# A nanobody against a Rhodobacterales DUF1127 protein

The starting design is a 124-residue nanobody, modelled against a largely helical site on a DUF1127 domain-containing protein from Rhodobacterales.

Target: MAFLTQTQSKPSLLNILADKIDGLKKSYAQYRVYTRTVAELAELSNRDLSDLGIGRGQIRAIAHEAAYGA

Starting nanobody: QVQLVESGGGLVQAGDSLRVSCAGSGFTFGYNIMGWFRQAPGKEREFVASILASGMTNYADSVRGRFTISRDNAESMMYLQMNSLKPEDTAVYYCAALDLKAIVSTGARDYKYWGQGTQVTVSS

Predicted starting complex, target first:
Amino acid sequence: MAFLTQTQSKPSLLNILADKIDGLKKSYAQYRVYTRTVAELAELSNRDLSDLGIGRGQIRAIAHEAAYGA
Amino acid sequence: QVQLVESGGGLVQAGDSLRVSCAGSGFTFGYNIMGWFRQAPGKEREFVASILASGMTNYADSVRGRFTISRDNAESMMYLQMNSLKPEDTAVYYCAALDLKAIVSTGARDYKYWGQGTQVTVSS
Repeated sequence: MAFLTQTQSKPSLLNILADKIDGLKKSYAQYRVYTRTVAELAELSNRDLSDLGIGRGQIRAIAHEAAYGA
Repeated sequence: QVQLVESGGGLVQAGDSLRVSCAGSGFTFGYNIMGWFRQAPGKEREFVASILASGMTNYADSVRGRFTISRDNAESMMYLQMNSLKPEDTAVYYCAALDLKAIVSTGARDYKYWGQGTQVTVSS
């Protein structure tokens, strides 16, 4: 007689762990977009920023929008 | 496919007001800084006004206090209300979009998407 081995993992537990890992990857990617956007815009001269219509005091707000949405 | 279409330009007299509009399609409007630029004959294109997705604005010194930029992200529209117009404001006005996500990924240091422009002429 053949035995059916029913392996019951906790699918919700494994799915929860996978979801947490995916969430951490997303958060890290967003943070990198934020920090790199700040760095890129901070390198620009005041003239370059003015030509783009960006205030130097707005750089962090813009980086936050780029990384996380408005 | 990204498209920007300006409208509302025309001929007015000094001191008049005029409102130009920009309709956007093919992108998520709320992930872009939106801007107005203008180019007079024989001159380089110059910045006029910009508005962040959050609603924060910037203006060129030459138009500050006279022009008001606004946006409607739900309708994918941007507007420029131009008051107290002067002959020096005569130009082709362009709508433009700066993709916030492209700043890091491509090193973009300029507005990537541009409309075809709308003529504004202010006579004395």

Numbering runs sequentially along each chain, without an antibody scheme. All structures and binding effects here are computed, not measured, and may be mistaken.

The binder's CDR2 hydrogen-bonds to target Gly53, Gln58 and Glu65, while CDR1 rests against target Ile54 and Ile62. CDR3 reaches the target helix bearing Arg36, Thr37 and Leu41 and forms salt bridges with target Glu40 and Glu43. Every mutation is in the binder, and each trial is compared with the parent sequence, the best so far.

## Leu52→Asp, Ala53→Asp, Val104→Ser and Tyr111→Ile

Together these mutations are predicted to destabilize the complex severely. No reliable pose emerges. The aspartates replace residues that meet target Glu65, so charge repulsion is plausible, but the changes at 104 and 111 could also contribute.

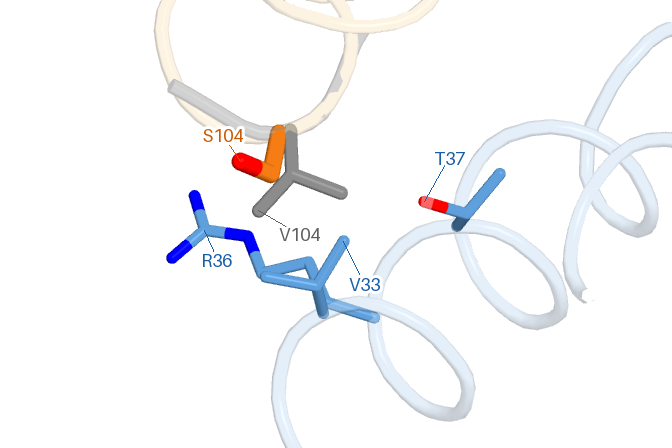
Val104→Ser beside target Val33, Arg36 and Thr37, with the old side chain gray, the new one orange and the target blue. Only one of the repeated predictions is pictured each time, with dashes for its possible hydrogen bonds; some don't hold up in repeat predictions, and the text doesn't count them.

## Asn58→Ser, Ile103→Val, Val104→Ile and Asp110→Tyr

Predicted binding trails the parent's by a wide margin. The binding mode becomes uncertain. Shorter side chains might compromise Asn58's hydrogen bonds to target Gly53 and Gln58, or Ile103's fit against target Thr37 and Leu41, but neither change is isolated.

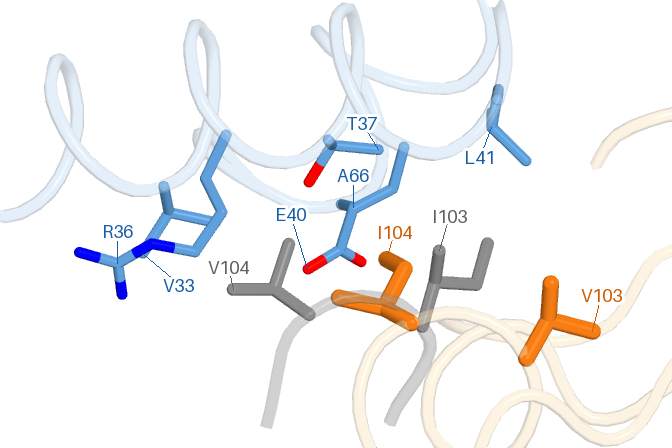
Val104→Ile and Ile103→Val near target Val33, Arg36, Thr37, Glu40, Leu41 and Ala66.

## Tyr111→Phe

This mutation makes the modelled binder far less sticky. Tyr111 lies against target Leu52 and hydrogen-bonds to its backbone. Phenylalanine keeps the ring yet yields no dependable pose, suggesting that the hydroxyl anchors CDR3.

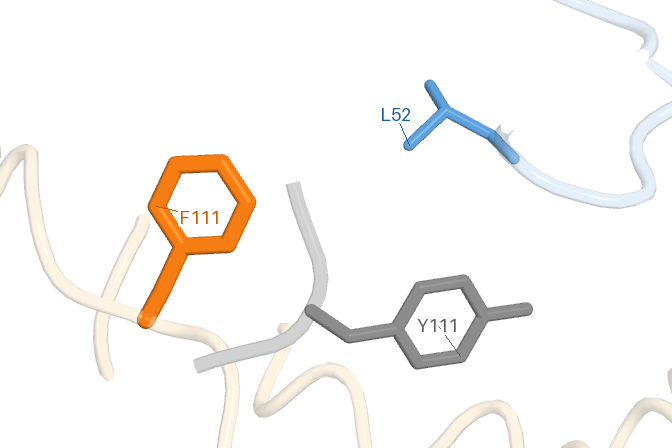
Tyr111→Phe, overlaid on the parent's pose, beside target Leu52.

## Val104→Ala

On its own, this mutation is predicted to favor binding. Valine leans on target Arg36, whereas alanine touches target Val33 and makes a backbone hydrogen bond to Arg36. The smaller side chain probably lets CDR3 settle closer to the helix. This becomes the parent sequence.

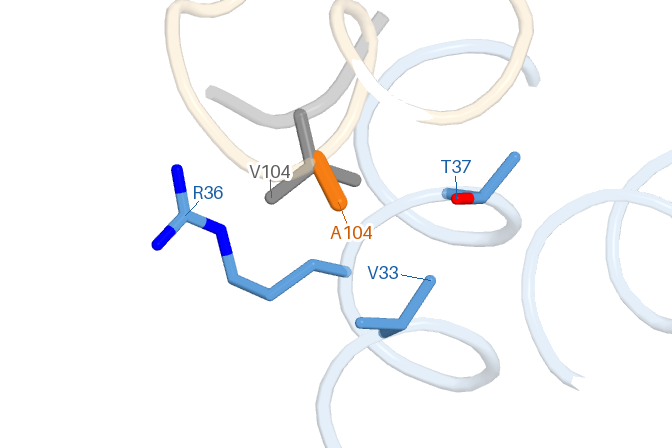
Val104→Ala with target Val33, Arg36 and Thr37.

## Tyr31→Glu and Ala104→Pro

Introducing this pair sharply lowers predicted affinity. Glu31 gives up tyrosine's contact with target Gly69. Proline still touches target Val33 and Arg36, but the backbone hydrogen bond disappears, as does binder Asn58's bond to target Gln58. Either mutation could be responsible.

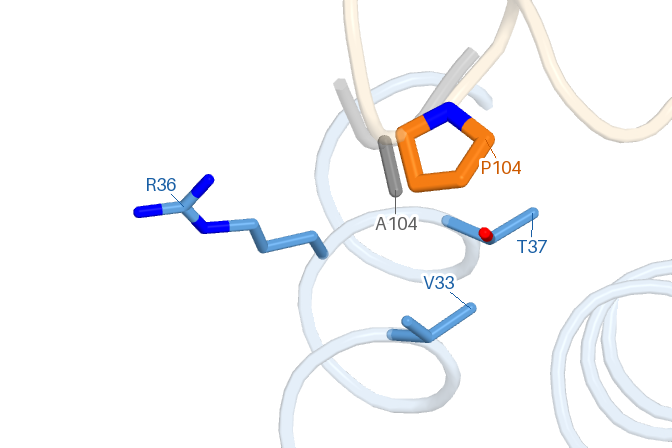
Ala104→Pro facing target Val33, Arg36 and Thr37.

## Leu52→Met, Leu100→Ile, Ala104→Pro and Gly107→Ser

Following these mutations, the complex shows greatly impaired binding in the model. The parent's leucines cover target Ile62, Glu65 and Ala66, and reshaping them may spoil that fit. Proline could also constrain CDR3, but without a trustworthy pose the cause stays open.

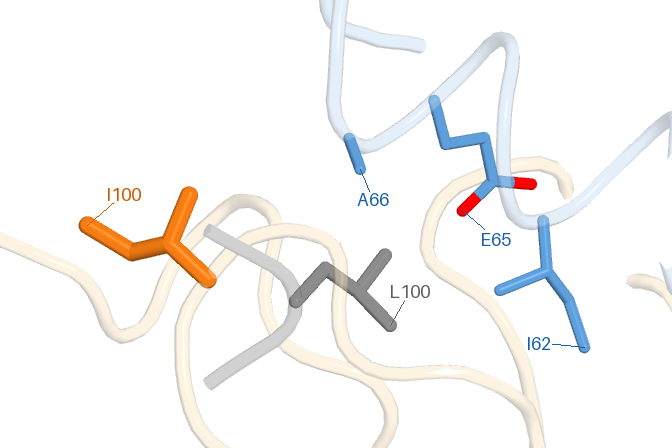
Leu100→Ile, overlaid on the parent's pose, near target Ile62, Glu65 and Ala66.

## Ile33→Leu

This swap is predicted to stabilize the complex. Isoleucine touches target Ile54 and Ile62, while leucine retains only Ile54, so the contacts alone do not explain the gain. Moving the branch away from the backbone may ease the fit. Leu33 is carried forward.

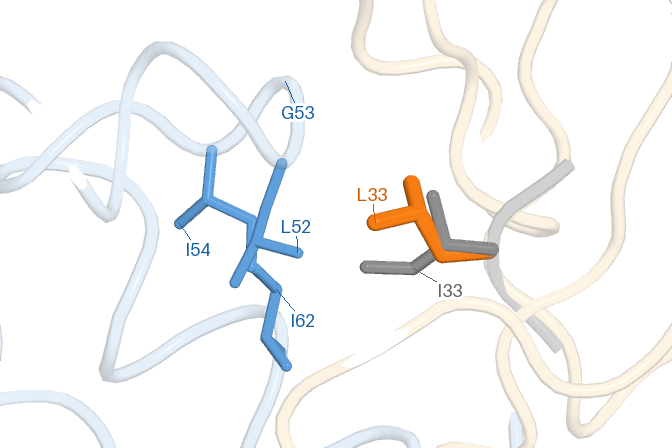
Ile33→Leu among target Leu52, Gly53, Ile54 and Ile62.

## Leu52→Ile and Asp110→Gly

Computed binding surpasses the parent's. Binder Ile52 keeps target Glu65 but releases Ile62, which binder Met56 now reaches. Gly110, like the aspartate, only grazes target Leu52. Binder Lys101 gains target Ala66, while Arg109 loses its salt bridges, suggesting they are dispensable. Both mutations are kept, their contributions unresolved.

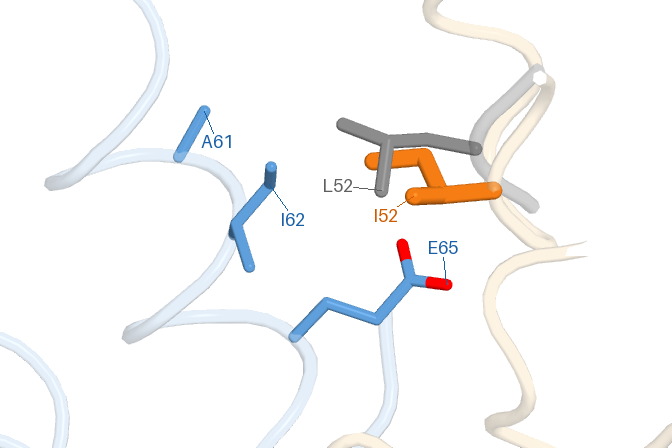
Leu52→Ile beside target Ala61, Ile62 and Glu65.

## Ser50→Val and Ala104→Leu

The pair leaves the binder less sticky in the model. Valine cannot make serine's hydrogen bond to target Gly53. Leu104 adds target Thr37, but binder Ile103 loses target Leu41 and binder Asn58 loses its bond to target Gln58. The added bulk may displace neighboring residues.

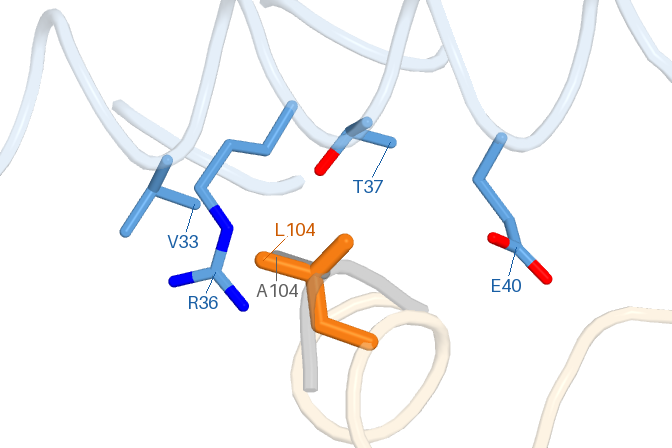
Ala104→Leu against target Val33, Arg36, Thr37 and Glu40.

## Leu100→Phe

Taken alone, this mutation is predicted to disfavor binding strongly. Phenylalanine meets the same target residues as leucine: Ile62, Glu65 and Ala66. However, binder Met56, Thr57 and Asn58 lose contacts, as though the larger ring props CDR2 away from the target.

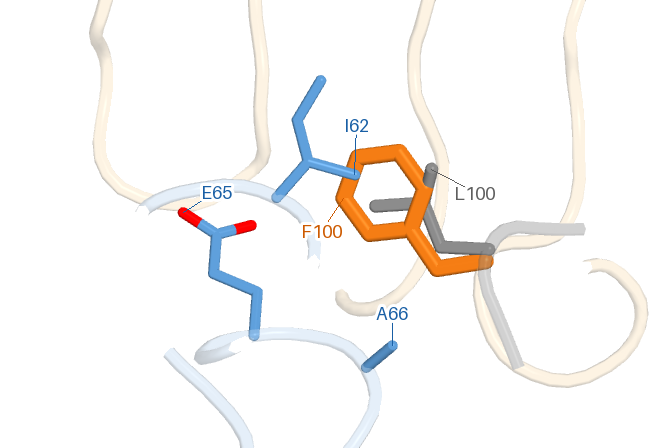
Leu100→Phe with target Ile62, Glu65 and Ala66.

## Ser54→Lys

Introducing lysine leaves predicted affinity essentially unchanged. The backbone hydrogen bond to target Glu65 survives, while serine's side-chain bond is traded for a bond to target His64 and contact with target Ala70. The exchange seems even, and Ser54 stays.

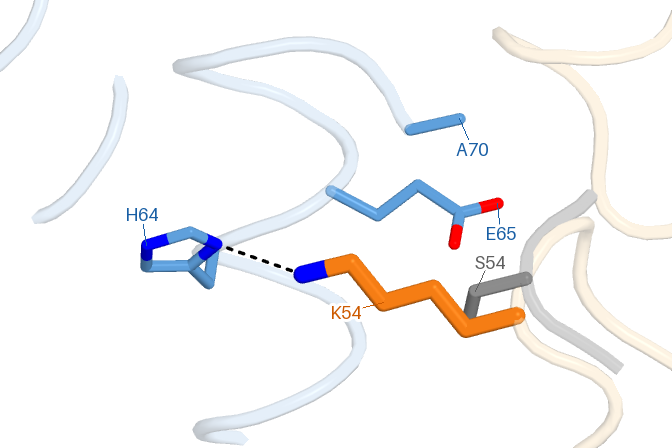
Ser54→Lys near target His64, Glu65 and Ala70.

## Leu33→Val and Ser50→Thr

With these mutations, modelled binding is badly impaired. Threonine preserves serine's hydrogen bond to target Gly53, but the shorter valine no longer reaches target Ile54. Binder Asn58 also loses contacts with target Gly53 and Gln58. Valine is a likely contributor, though threonine's extra methyl could matter too.

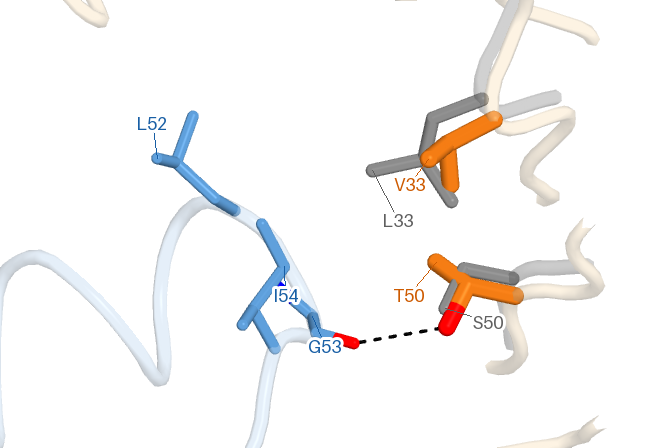
Ser50→Thr and Leu33→Val beside target Leu52, Gly53 and Ile54.

## Gly30→Ser, Thr57→Tyr, Ala102→Leu and Lys112→Ala

This set stabilizes the predicted complex. The contacts offer little explanation: Ser30 just brushes target Glu65, Tyr57 retains threonine's backbone bond to target Gln58, and positions 102 and 112 remain away from the target. All four enter the parent sequence, with none individually credited.

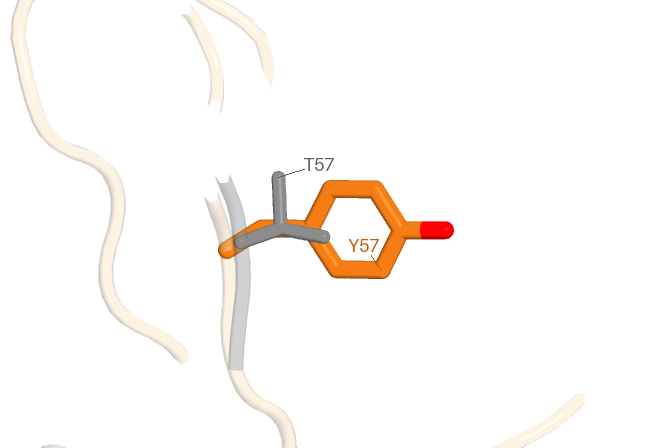
Thr57→Tyr, with no target residue near enough to draw.

## Ser50→Gly

The variant's predicted binding resembles the parent's. Glycine gives up both the hydrogen bond and the contact with target Gly53, so that bond appears expendable. The earlier valine and threonine may have added unwelcome bulk, although neither was tested alone. Ser50 is retained.

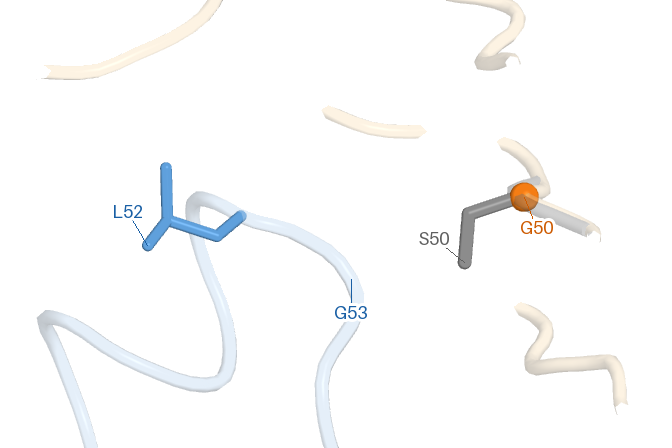
Ser50→Gly next to target Leu52 and Gly53.

## Leu98→Thr

This mutation renders the binder much less sticky by prediction. Leu98 only skims target Leu52, and threonine makes no lasting contact. Yet binder Ile103 comes off target Thr37 and Leu41, and other CDR3 contacts shift. Leucine probably supports the loop's shape.

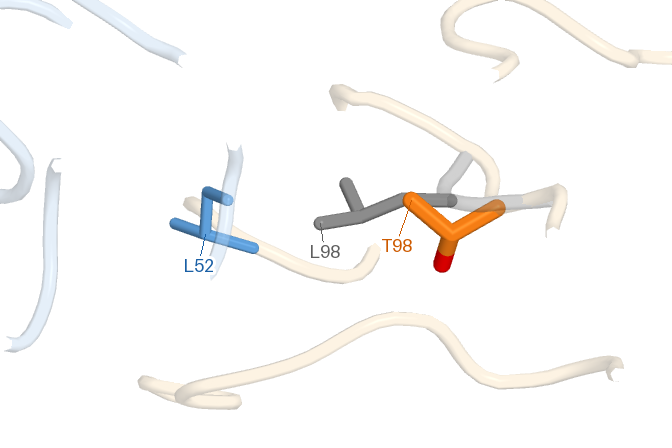
Leu98→Thr near target Leu52.

## Met56→Leu

By itself, this change appears neutral for computed binding. Leucine keeps target Gln58 and exchanges target Ala61 for Ile62. Either hydrophobic side chain seems able to cover this helix face, and the parent keeps methionine.

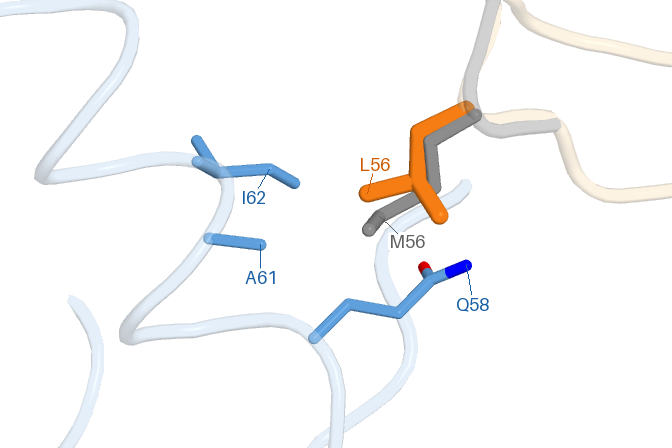
Met56→Leu along target Gln58, Ala61 and Ile62.

## Leu33→Thr

Introducing threonine greatly decreases predicted affinity. The model finds no convincing pose. A short, polar side chain presumably replaces leucine poorly against target Ile54. Like isoleucine and valine, threonine also branches next to the backbone, a shape this position may dislike.

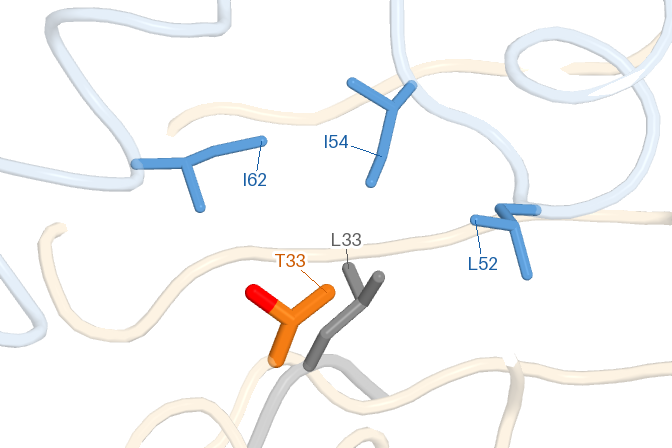
Leu33→Thr facing target Leu52, Ile54 and Ile62.

## Ser50→Asn, Tyr57→Phe, Leu100→Gln and Ala104→Trp

After these mutations, predicted binding is far weaker. Asn50 bonds to target Gly53 and Gln58, but binder Asn58 and Phe57 lose their bonds to that glutamine. Polar Gln100 scarcely meets target Ile62 and Ala66, which leucine covered. Trp104 reaches target Glu40 as binder Ile103 leaves it. Several disruptions may combine here.

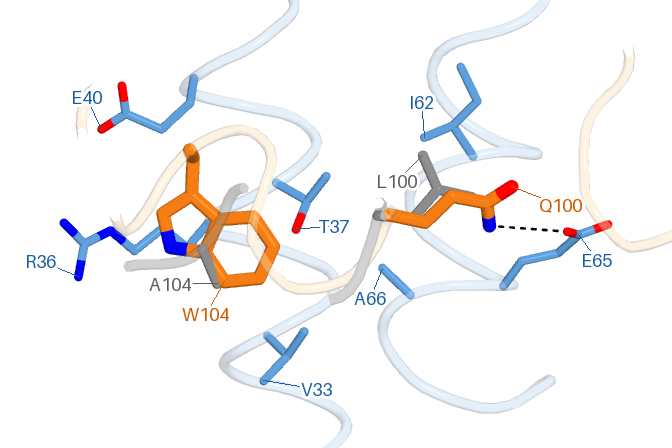
Ala104→Trp and Leu100→Gln, with the parent overlaid on the new pose, near target Val33, Arg36, Thr37, Glu40, Ile62, Glu65 and Ala66.

## Asn58→Arg

This mutation markedly destabilizes the modelled complex. Arginine lies along target Gly53, Ile54 and Gly55 but loses asparagine's hydrogen bonds to target Gly53 and Gln58. Binder Ala53 also loses its backbone bond to target Glu65. A compact amide seems better suited to bridging the loop and helix.

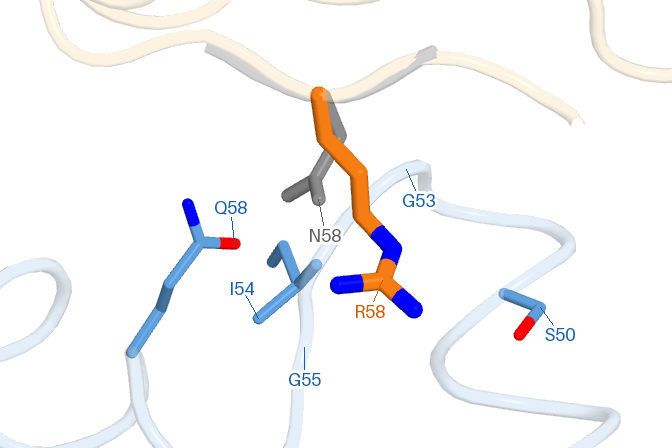
Asn58→Arg among target Ser50, Gly53, Ile54, Gly55 and Gln58.

## What this target wants from a binder

The best design carries Gly30→Ser, Ile33→Leu, Leu52→Ile, Thr57→Tyr, Ala102→Leu, Val104→Ala, Asp110→Gly and Lys112→Ala. Its predicted binding is far better than the starting design's, and its interface is modelled with confidence.

Final nanobody: QVQLVESGGGLVQAGDSLRVSCAGSGFTFSYNLMGWFRQAPGKEREFVASIIASGMYNYADSVRGRFTISRDNAESMMYLQMNSLKPEDTAVYYCAALDLKLIASTGARGYAYWGQGTQVTVSS

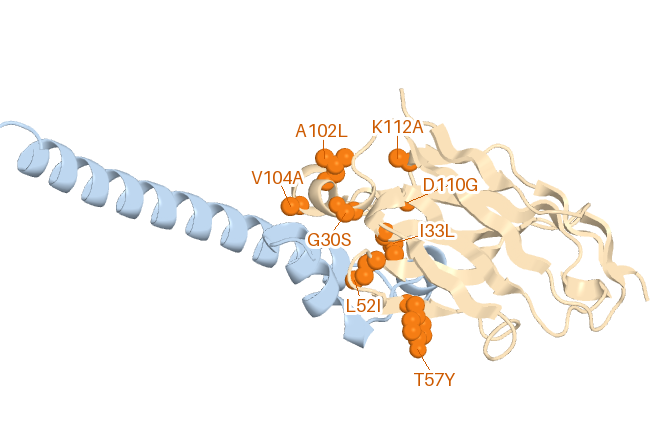
The final complex, with the target pale blue, the binder pale orange and side chains that differ from the start as orange spheres.

The predictions favor precisely placed hydrogen bonds around the target's Leu52–Gln58 stretch. Binder Tyr111 offers its hydroxyl to the target Leu52 backbone, and binder Asn58 links target Gly53 with Gln58. The backbone of binder residues 53 and 54 holds target Glu65.

Around these bonds, the models prefer medium-sized aliphatic side chains: binder Leu33 against target Ile54, and binder Leu100 against target Ile62 and Ala66. Binder Ile52 and Ile103 extend that cover, while Leu98 apparently supports CDR3. Beside target Val33 and Arg36, position 104 does best with a small alanine.

There is some latitude, with glycine tolerated at binder position 50, lysine at 54 and leucine at 56. The predictions argue against threonine at 33 or 98, arginine at 58, phenylalanine at 100 and removing the hydroxyl at 111. On this surface, a larger side chain often keeps its own contacts while costing the binder others nearby.